# Side-chain swaps in a minibinder against a TACK group transcriptional regulator

The target is a transcriptional regulator from the TACK group, or possibly one domain of it.

Target sequence: MLTPYEVIVKSALPAIRGLLVRELYTKYGFKQIEIAESLHITQAAVSYYLTYSRGKYIDMLMKHDDILEMIYKLAEDVNNRRLELTELMIRINNIIVVMMKKKYLCDLHKILEPNIDVNNCNLCPEISSHLQT

Starting binder sequence: GKEGRMKTAIALLMILYWLAEKIALDDDDSEETRALTRLAAGFEEMAYELIAEEEEEEEEEEE

Backbone model:
């Protein structure tokens, strides 16, 4: 069984990145090298996200309007002012924390481990209870 | 101190961010990728623990 942090690393993080890459490329017209510089990732990763889309993980994110709004706002801010890596990571971390608190990771976990009983899994809510706001 | 914990948490998230790129690019689920996944998960856990400690201290000071 994967831990919530392993689920995040394998699914939520690449899905958020993939959607950011897609928004910068299609909506804001960034060249791939500009996306790589803005998101502090390699151009190879940008090409990968544009080619292989992470569609099923992105589809799960797109079910949650609050998460999408945070991601779209982040893409808009990258377009307007170029974020330092630290601010980018804090913004992405905040999105992930919201996903943990609202149990949005369960759908992603099910994709990674189809046989898991998500109805009896309380790890994400229990972990996020330490992150008070 | 408080500032030191937040700087450490941010550094761990930066390392996680870069490790997650390497993990995402490896679809084979190799032994190396499994090890990197566990390492990245550990950095994330430590970052969240430091953030949680900071939030508890702020809450105590305000009360």
């Amino acid at each position: 069984m994967l831990t919530p942090y392993e689920v995040i690393v394998k699914s939520a993080l690449p899905a958020i990145r993939g959607l950011l890459v897609r928004e910068l490329y299609t909506k804001y017209g960034f060249k791939q090298i500009e996306i790589a510089e803005s998101l502090h990732i390699t151009q190879a990763a940008v090409s990968y996200y544009l080619t292989y889309s992470r569609g099923k993980y992105i589809d799960m994110l797109m079910k949650h309007d609050d998460i999408l709004e945070m991601i779209y706002k982040l893409a808009e801010d990258v377009n307007n002012r170029r974020l330092e890596l630290t601010e980018l990571m804090i913004r992405i971390n905040n999105i992930i924390v919201v996903m943990m608190k609202k149990k949005y990771l369960c759908d992603l976990h099910k994709i990674l481990e189809p046989n898991i009983d998500v109805n009896n899994c309380n790890l994400c809510p229990e972990i996020s209870s330490h992150l008070q706001t | 101190g408080k500032e030191g914990r937040m700087k450490t948490a941010i550094a761990l998230l930066m390392i996680l961010y870069w490790l997650a790129e390497k993990i995402a690019l490896d679809d084979d689920d190799s032994e190396e990728t499994r090890a990197l996944t566990r390492l990245a998960a550990g950095f994330e856990e430590m970052a969240y623990e430091l953030i949680a400690e900071e939030e508890e201290e702020e809450e105590e000071e305000e009360e």

All structures and changes in binding described here are computational predictions, and none has been checked by measurement.

## 1. Candidate L13S/Y17V

In the event of L13S/Y17V, predicted affinity for the target decreases, and the starting design remains the incumbent. Both swaps lie in binder helix 1, where Leu13 rests against target Met89 and Asn93. Binder Tyr17 contacts target Arg17, His40, Ile41, Leu85 and Met89 and hydrogen-bonds to the backbone of target Leu39. The candidate cannot be placed reliably on the target. Shrinking both side chains probably removes useful nonpolar packing, though their effects cannot be separated.

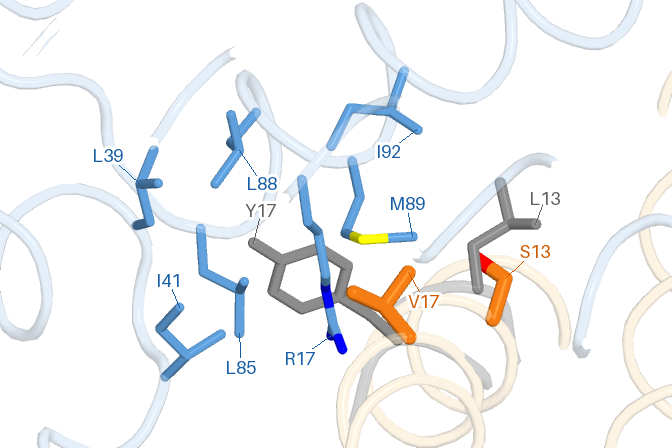
L13S/Y17V laid onto the earlier design's pose, with old side chains in gray, new ones in orange, and target residues, including Arg17, Leu85 and Met89, in blue. The close-ups each come from a single predicted structure, whose polar contacts are dashed; a bond that most other predictions lack is treated as absent in the text.

## 2. Candidate L13Y/E45F

Consider L13Y/E45F, which is predicted to worsen binding and is dropped. Aromatic rings replace binder Leu13, beside target Met89 and Asn93, and binder Glu45, which meets target Tyr5 from helix 2. No dependable bound arrangement emerges. Tyrosine may be too bulky for the space leucine fills, but the phenylalanine could also be responsible.

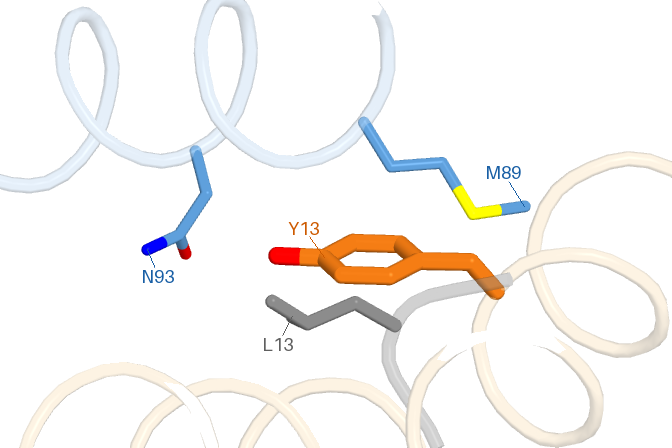
L13Y beside target Met89 and Asn93.

## 3. Candidate Y48Q

Given Y48Q, the model expects greatly improved binding, and this candidate becomes the incumbent. In binder helix 2, Tyr48 contacts target Tyr5, Asn93, Val97, Met100 and Leu131, with a hydrogen bond to Asn93. Glutamine keeps only the Val97 contact, and binder Glu44 loses touch with target Ile8. Elsewhere, the backbone of binder Ala24 gains a hydrogen bond to target Tyr48, and binder Thr37 reaches target Val9.

The local contacts do not explain so large a gain. One possibility is that a slimmer, more flexible side chain lets both helices settle better against the target.

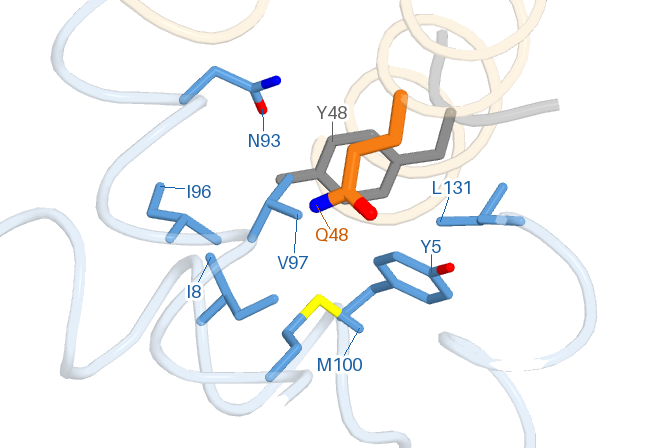
Y48Q with target Tyr5, Asn93, Val97, Met100 and Leu131.

## 4. Candidate L16V/E21K/A41Q

In the event of L16V/E21K/A41Q, predicted affinity falls sharply, so the incumbent stands. In helix 1, binder Leu16 touches target Leu13, while binder Glu21 hydrogen-bonds to both the side chain and backbone of target Thr42. In helix 2, binder Ala41 sits against target Tyr5 and Glu6.

The candidate has no well-defined position on the target. A carboxylate can accept hydrogen bonds from a hydroxyl and a backbone amide, whereas lysine's ammonium group cannot, making E21K a plausible but unisolated cause.

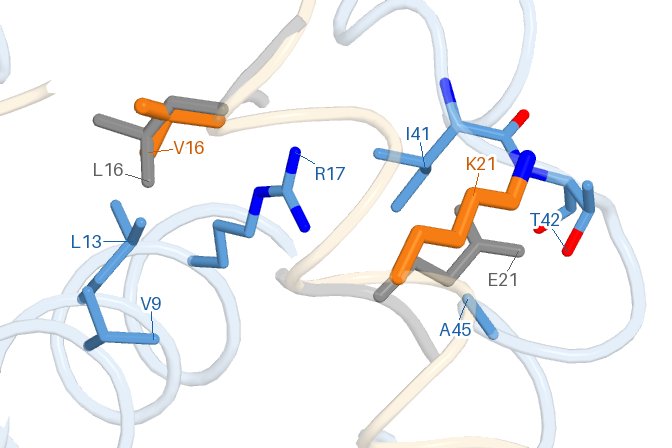
L16V/E21K laid onto the earlier design's pose, near target Leu13, Thr42 and Ala45.

## 5. Candidate Y17F/I51L

Consider Y17F/I51L, which greatly worsens modelled binding and is discarded. Y17F removes the hydroxyl that links binder Tyr17 to the backbone of target Leu39, but keeps the ring. I51L reshapes a helix 2 residue that only grazes target Asn93. Both swaps are conservative, yet no trustworthy complex is predicted, and the old contacts do not account for a loss of this size.

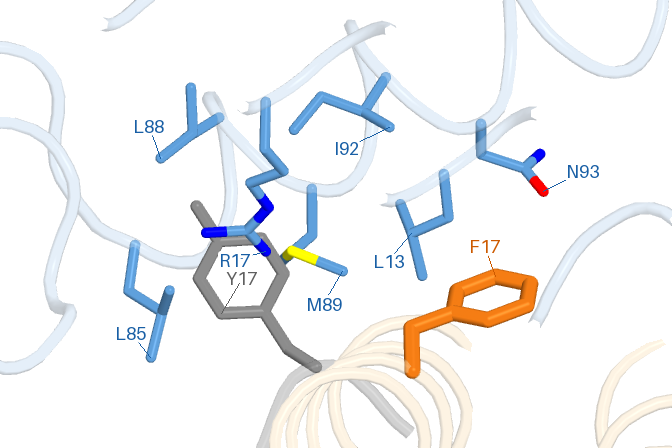
Y17F among target Leu13, Arg17, Leu85, Met89 and Ile92.

## 6. Candidate I10N

Given I10N, expected binding is greatly diminished, and the binder keeps Ile10. This helix 1 position touches target Thr86 before and after the swap. Binder Met14 loses contact with target Met89, while binder Gln48 gains a hydrogen bond to target Asn93 and binder Glu55 meets target Gln132. The site probably prefers a nonpolar side chain, since partly burying an amide without a hydrogen-bond partner is costly.

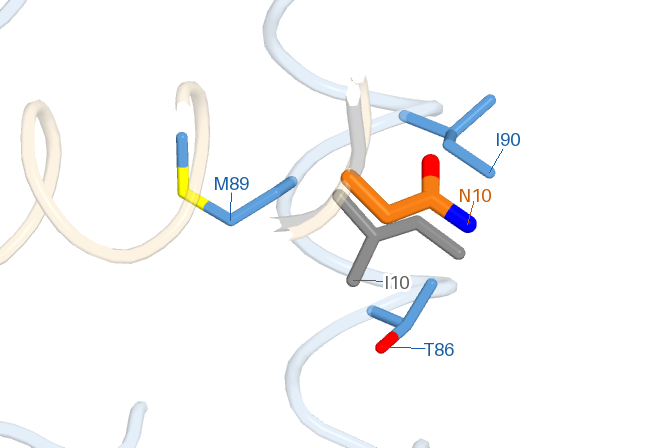
I10N beside target Thr86, Met89 and Ile90.

## 7. Candidate A24M/E44I

In the event of A24M/E44I, affinity is predicted to increase, and both swaps enter the incumbent. Near the end of helix 1, binder Ala24 offers only a backbone hydrogen bond to target Tyr48, whereas Met24 lies against target Ala45, Tyr48 and Tyr49. In helix 2, binder Ile44 keeps glutamate's contact with target Tyr5 and adds target Ile96.

Binder Leu25 also reaches target Ala44, and binder Gln48 and Glu49 gain hydrogen bonds to target Asn93 and His130, respectively. Losses include the salt bridge from binder Asp29 to target Lys10. Better coverage of aromatic and aliphatic surface probably outweighs the losses, although neither swap can be credited alone.

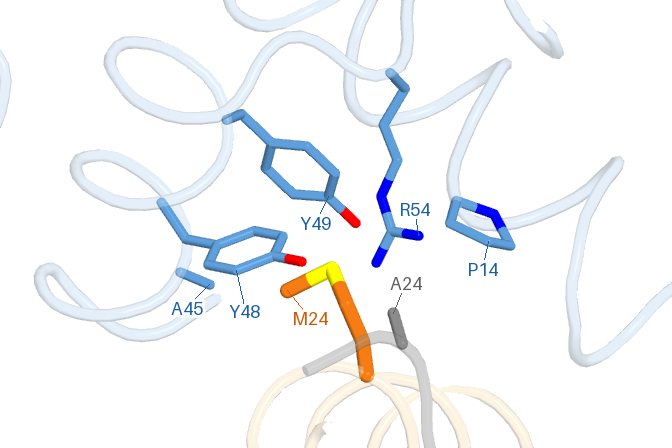
A24M with target Ala45, Tyr48 and Tyr49.

## 8. Candidate Y17F/W18K

Consider Y17F/W18K, which improves computed binding and becomes the incumbent. Binder Phe17 gives up the hydrogen bond to target Leu39 and the contacts with target His40 and Ile41. It retains target Arg17 and Met89, including its backbone hydrogen bond to Arg17, and picks up the nonpolar target residues Leu13 and Ile92. Binder position 18 has no lasting target contact as either tryptophan or lysine.

The tyrosine hydroxyl therefore appears dispensable here. Because Y17F also occurs in candidate 5, its effect may depend on the accompanying swap or the surrounding sequence.

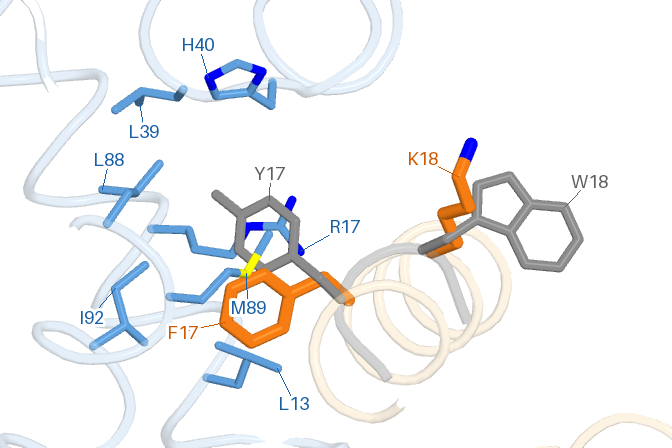
Y17F/W18K with target Leu13, Arg17, Leu39, Met89 and Ile92.

## 9. Candidate A41D/E49T

Given A41D/E49T, the model expects much weaker binding, and neither helix 2 swap is kept. Binder Ala41 lies against target Tyr5 and Glu6, and binder Glu49 hydrogen-bonds to target His130. The candidate's placement is too uncertain to give new contacts. Aspartate may be crowded and repelled by target Glu6, and threonine may be too short to reach the histidine.

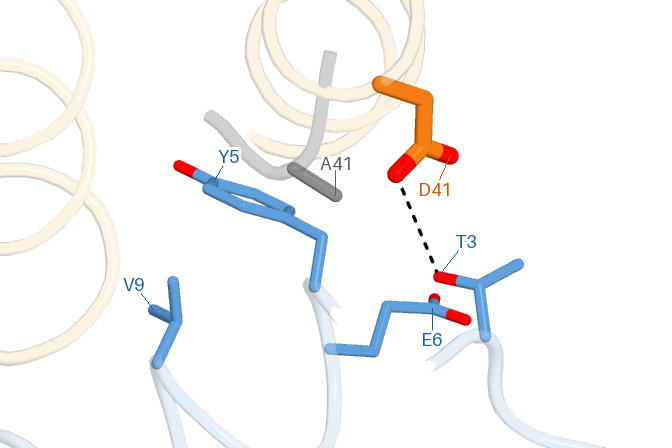
A41D beside target Tyr5, Glu6 and Val9.

## 10. Candidate E21P/Q48K

In the event of E21P/Q48K, predicted affinity drops steeply, leaving the incumbent in place. The swaps remove the side chains through which binder Glu21 and Gln48 hydrogen-bond to target Thr42 and Asn93, respectively, and no reliable complex results. Proline also lacks a backbone amide hydrogen and may distort helix 1. Either swap, or both, could be responsible.

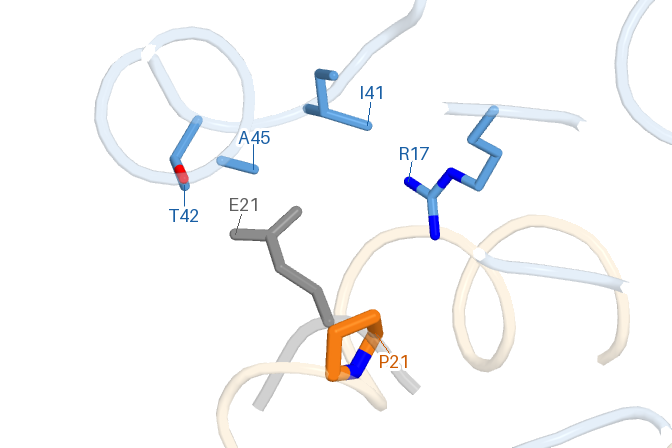
E21P laid onto the earlier design's pose, near target Ile41, Thr42 and Ala45.

## 11. Candidate L13A/I51F

Consider L13A/I51F, which is predicted to weaken binding severely and is rejected. Alanine removes most of the side chain with which binder Leu13 covers target Met89. Phenylalanine adds bulk where binder Ile51 only brushes target Ile90 and Asn93. With the bound geometry unresolved, a cavity at the first site and crowding at the second are both possible.

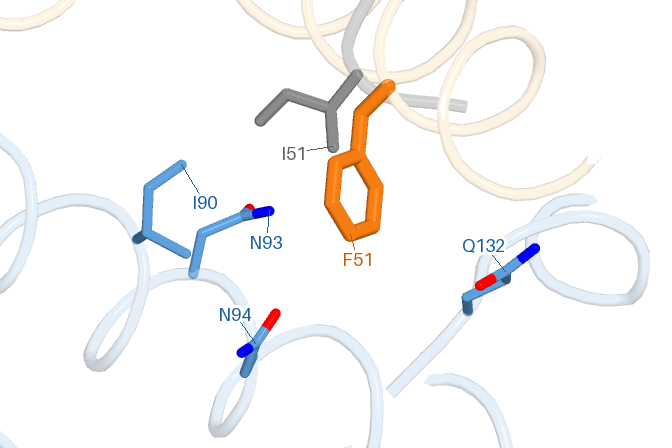
I51F laid onto the earlier design's pose, near target Ile90, Asn93 and Asn94.

## 12. Candidate E45Q/E55K

Given E45Q/E55K, expected binding is essentially unaltered, and the incumbent stays. Binder Gln45 touches target Tyr5 as glutamate does. Farther along helix 2, binder Lys55 keeps the contact with target Gln132 and adds a hydrogen bond to its backbone. That bond may be worth little because it involves a loop near the end of the target chain, where water can compete.

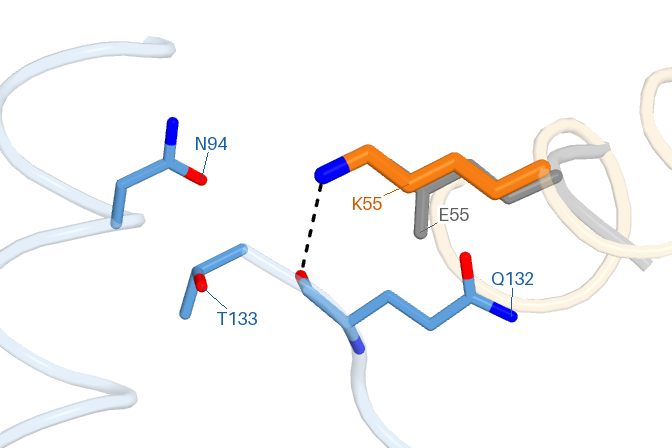
E55K with target Asn94, Gln132 and Thr133.

## 13. Candidate M14Y/L16A/E54A

In the event of M14Y/L16A/E54A, modelled affinity increases, and all three swaps are carried forward. In helix 1, binder Tyr14 contacts target Leu85 and Met89 as methionine does, while binder Ala16 gives up leucine's contact with target Leu13. Binder position 54, in helix 2, has no persistent partner before or after.

Nearby, binder Ile10, Leu13 and Phe17 gain contacts with target Met89, Asn93 and Ile96, respectively, and binder Ile44 loses target Ile96. This suggests that helix 1 sits more snugly, though no single swap is shown to cause it.

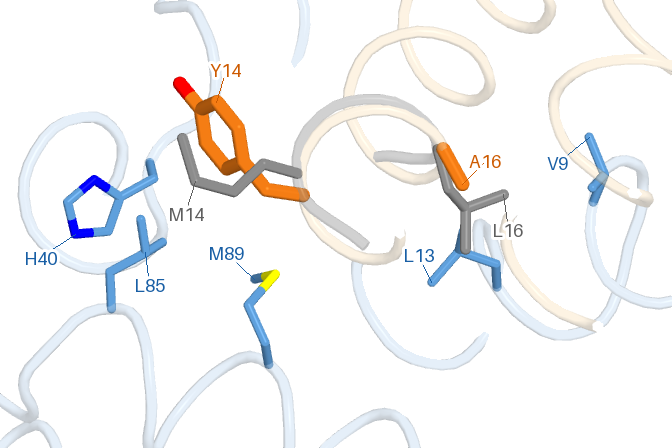
M14Y/L16A with target Leu13, Leu85 and Met89.

## 14. Candidate A41G/E45Q

Consider A41G/E45Q, which leaves predicted binding about the same and is not adopted. Binder Ala41 rests on target Tyr5 and Glu6, whereas glycine only skims target Tyr5 and Val9. Binder Arg38 now reaches target Glu6, perhaps compensating, and binder Gln45 again stays against target Tyr5.

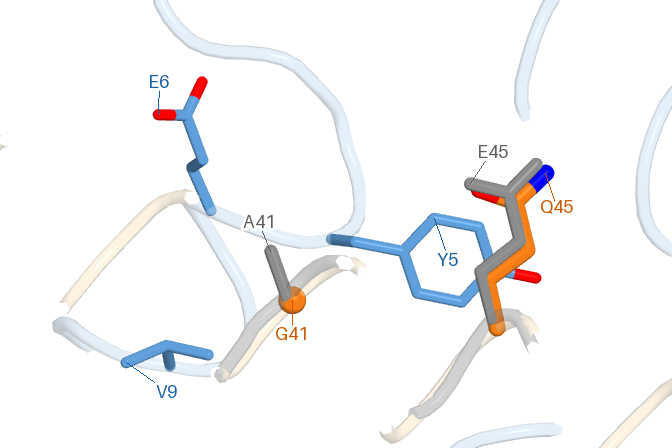
A41G/E45Q beside target Tyr5, Glu6 and Val9.

## 15. Candidate A35R/E45Q/E55K

Given A35R/E45Q/E55K, the model expects little change in binding, so the incumbent is retained. Binder position 35 does not steadily engage the target as alanine or arginine. Binder Gln45 and Lys55 preserve the contacts with target Tyr5 and Gln132, respectively. These helix 2 sites appear to tolerate a considerable shift toward positive charge.

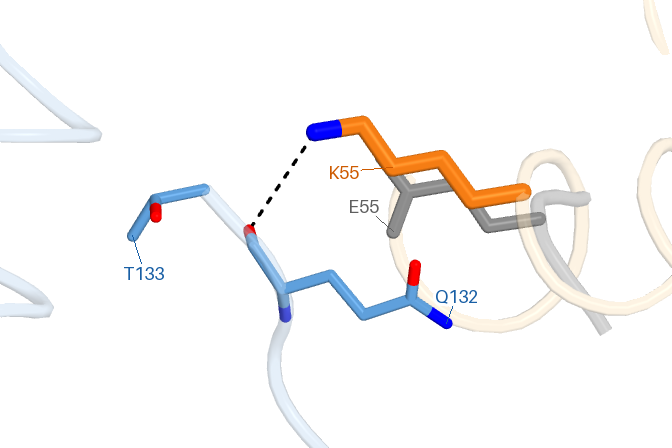
E55K beside target Gln132 and Thr133.

## 16. Candidate E45Q/I51L

In the event of E45Q/I51L, computed affinity stays roughly level, and the incumbent holds. Binder Leu51 makes fuller contact with target Ile90 than isoleucine does, without evident benefit, and binder Gln45 still meets target Tyr5. Both swaps of candidate 5 are thus tolerated in other settings, which leaves its large loss unexplained.

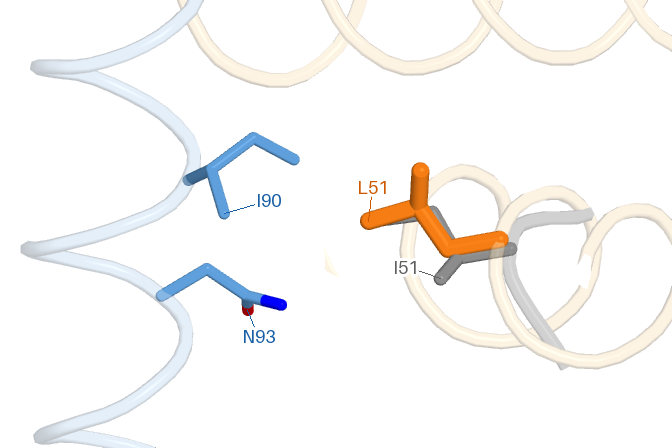
I51L beside target Ile90 and Asn93.

## 17. Candidate I23V/A41G/E55K

Consider I23V/A41G/E55K, which has little effect on predicted binding and does not displace the incumbent. Shortening binder Ile23 in helix 1 removes a glancing contact with target Val9, and binder Ala20 parts from target Leu13. Binder Gly41 again makes only light contact while binder Arg38 meets target Glu6, and binder Lys55 remains against target Gln132. The lost contacts seem to be minor or offset.

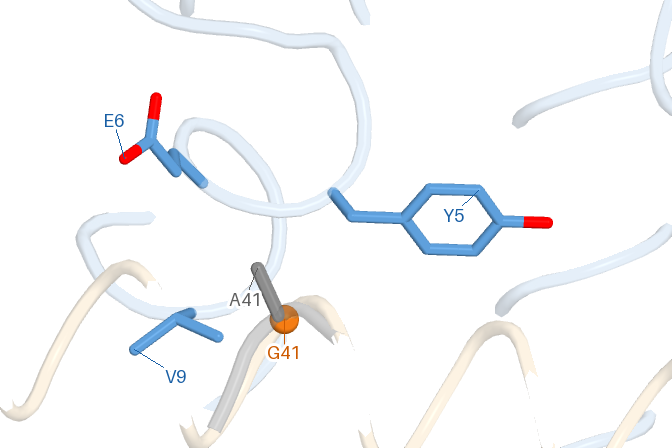
A41G with target Tyr5, Glu6 and Val9.

## The resulting design and the target's preferences

The best design is candidate 13, which carries M14Y/L16A/Y17F/W18K/A24M/E44I/Y48Q/E54A and is predicted to bind far better than the starting design.

Final binder sequence: GKEGRMKTAIALLYIAFKLAEKIMLDDDDSEETRALTRLAAGFIEMAQELIAEAEEEEEEEEE

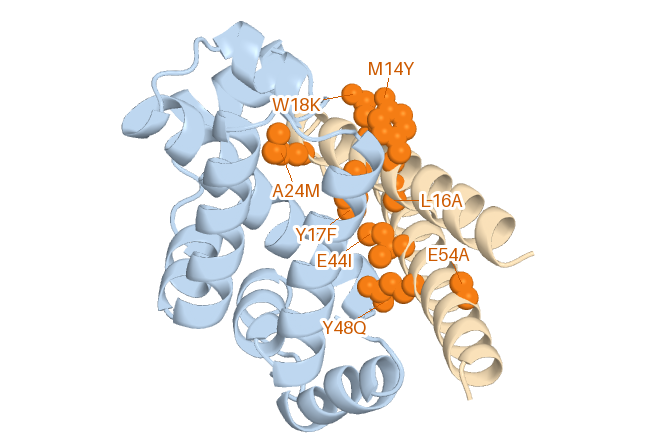
The whole final complex, with the target in pale blue, the binder in pale orange, and side chains that differ from the start as orange spheres.

The predictions favor a largely nonpolar face on binder helix 1, with Ile10, Leu13, Tyr14 and Phe17 covering the target helix around Met89. They favor an aromatic ring at binder position 17, and glutamate at 21 to hydrogen-bond with target Thr42. Hydrophobic side chains at binder positions 24 and 44 are favored as a pair, the first against target Tyr48 and Tyr49 and the second against target Tyr5. At binder position 48, glutamine is strongly preferred to tyrosine, the only gain traced to a single swap. In the final complex it hydrogen-bonds to target Tyr5 and Asn93.

Binder position 41 appears best kept small, while positions 23, 35, 45 and 55 tolerate the swaps tried. The clearest change to avoid is polar asparagine at binder position 10. The predictions also disfavor candidates with serine, alanine or tyrosine at binder position 13, valine at 17, lysine or proline at 21, or aspartate or glutamine at 41, although each of these occurs only alongside other swaps.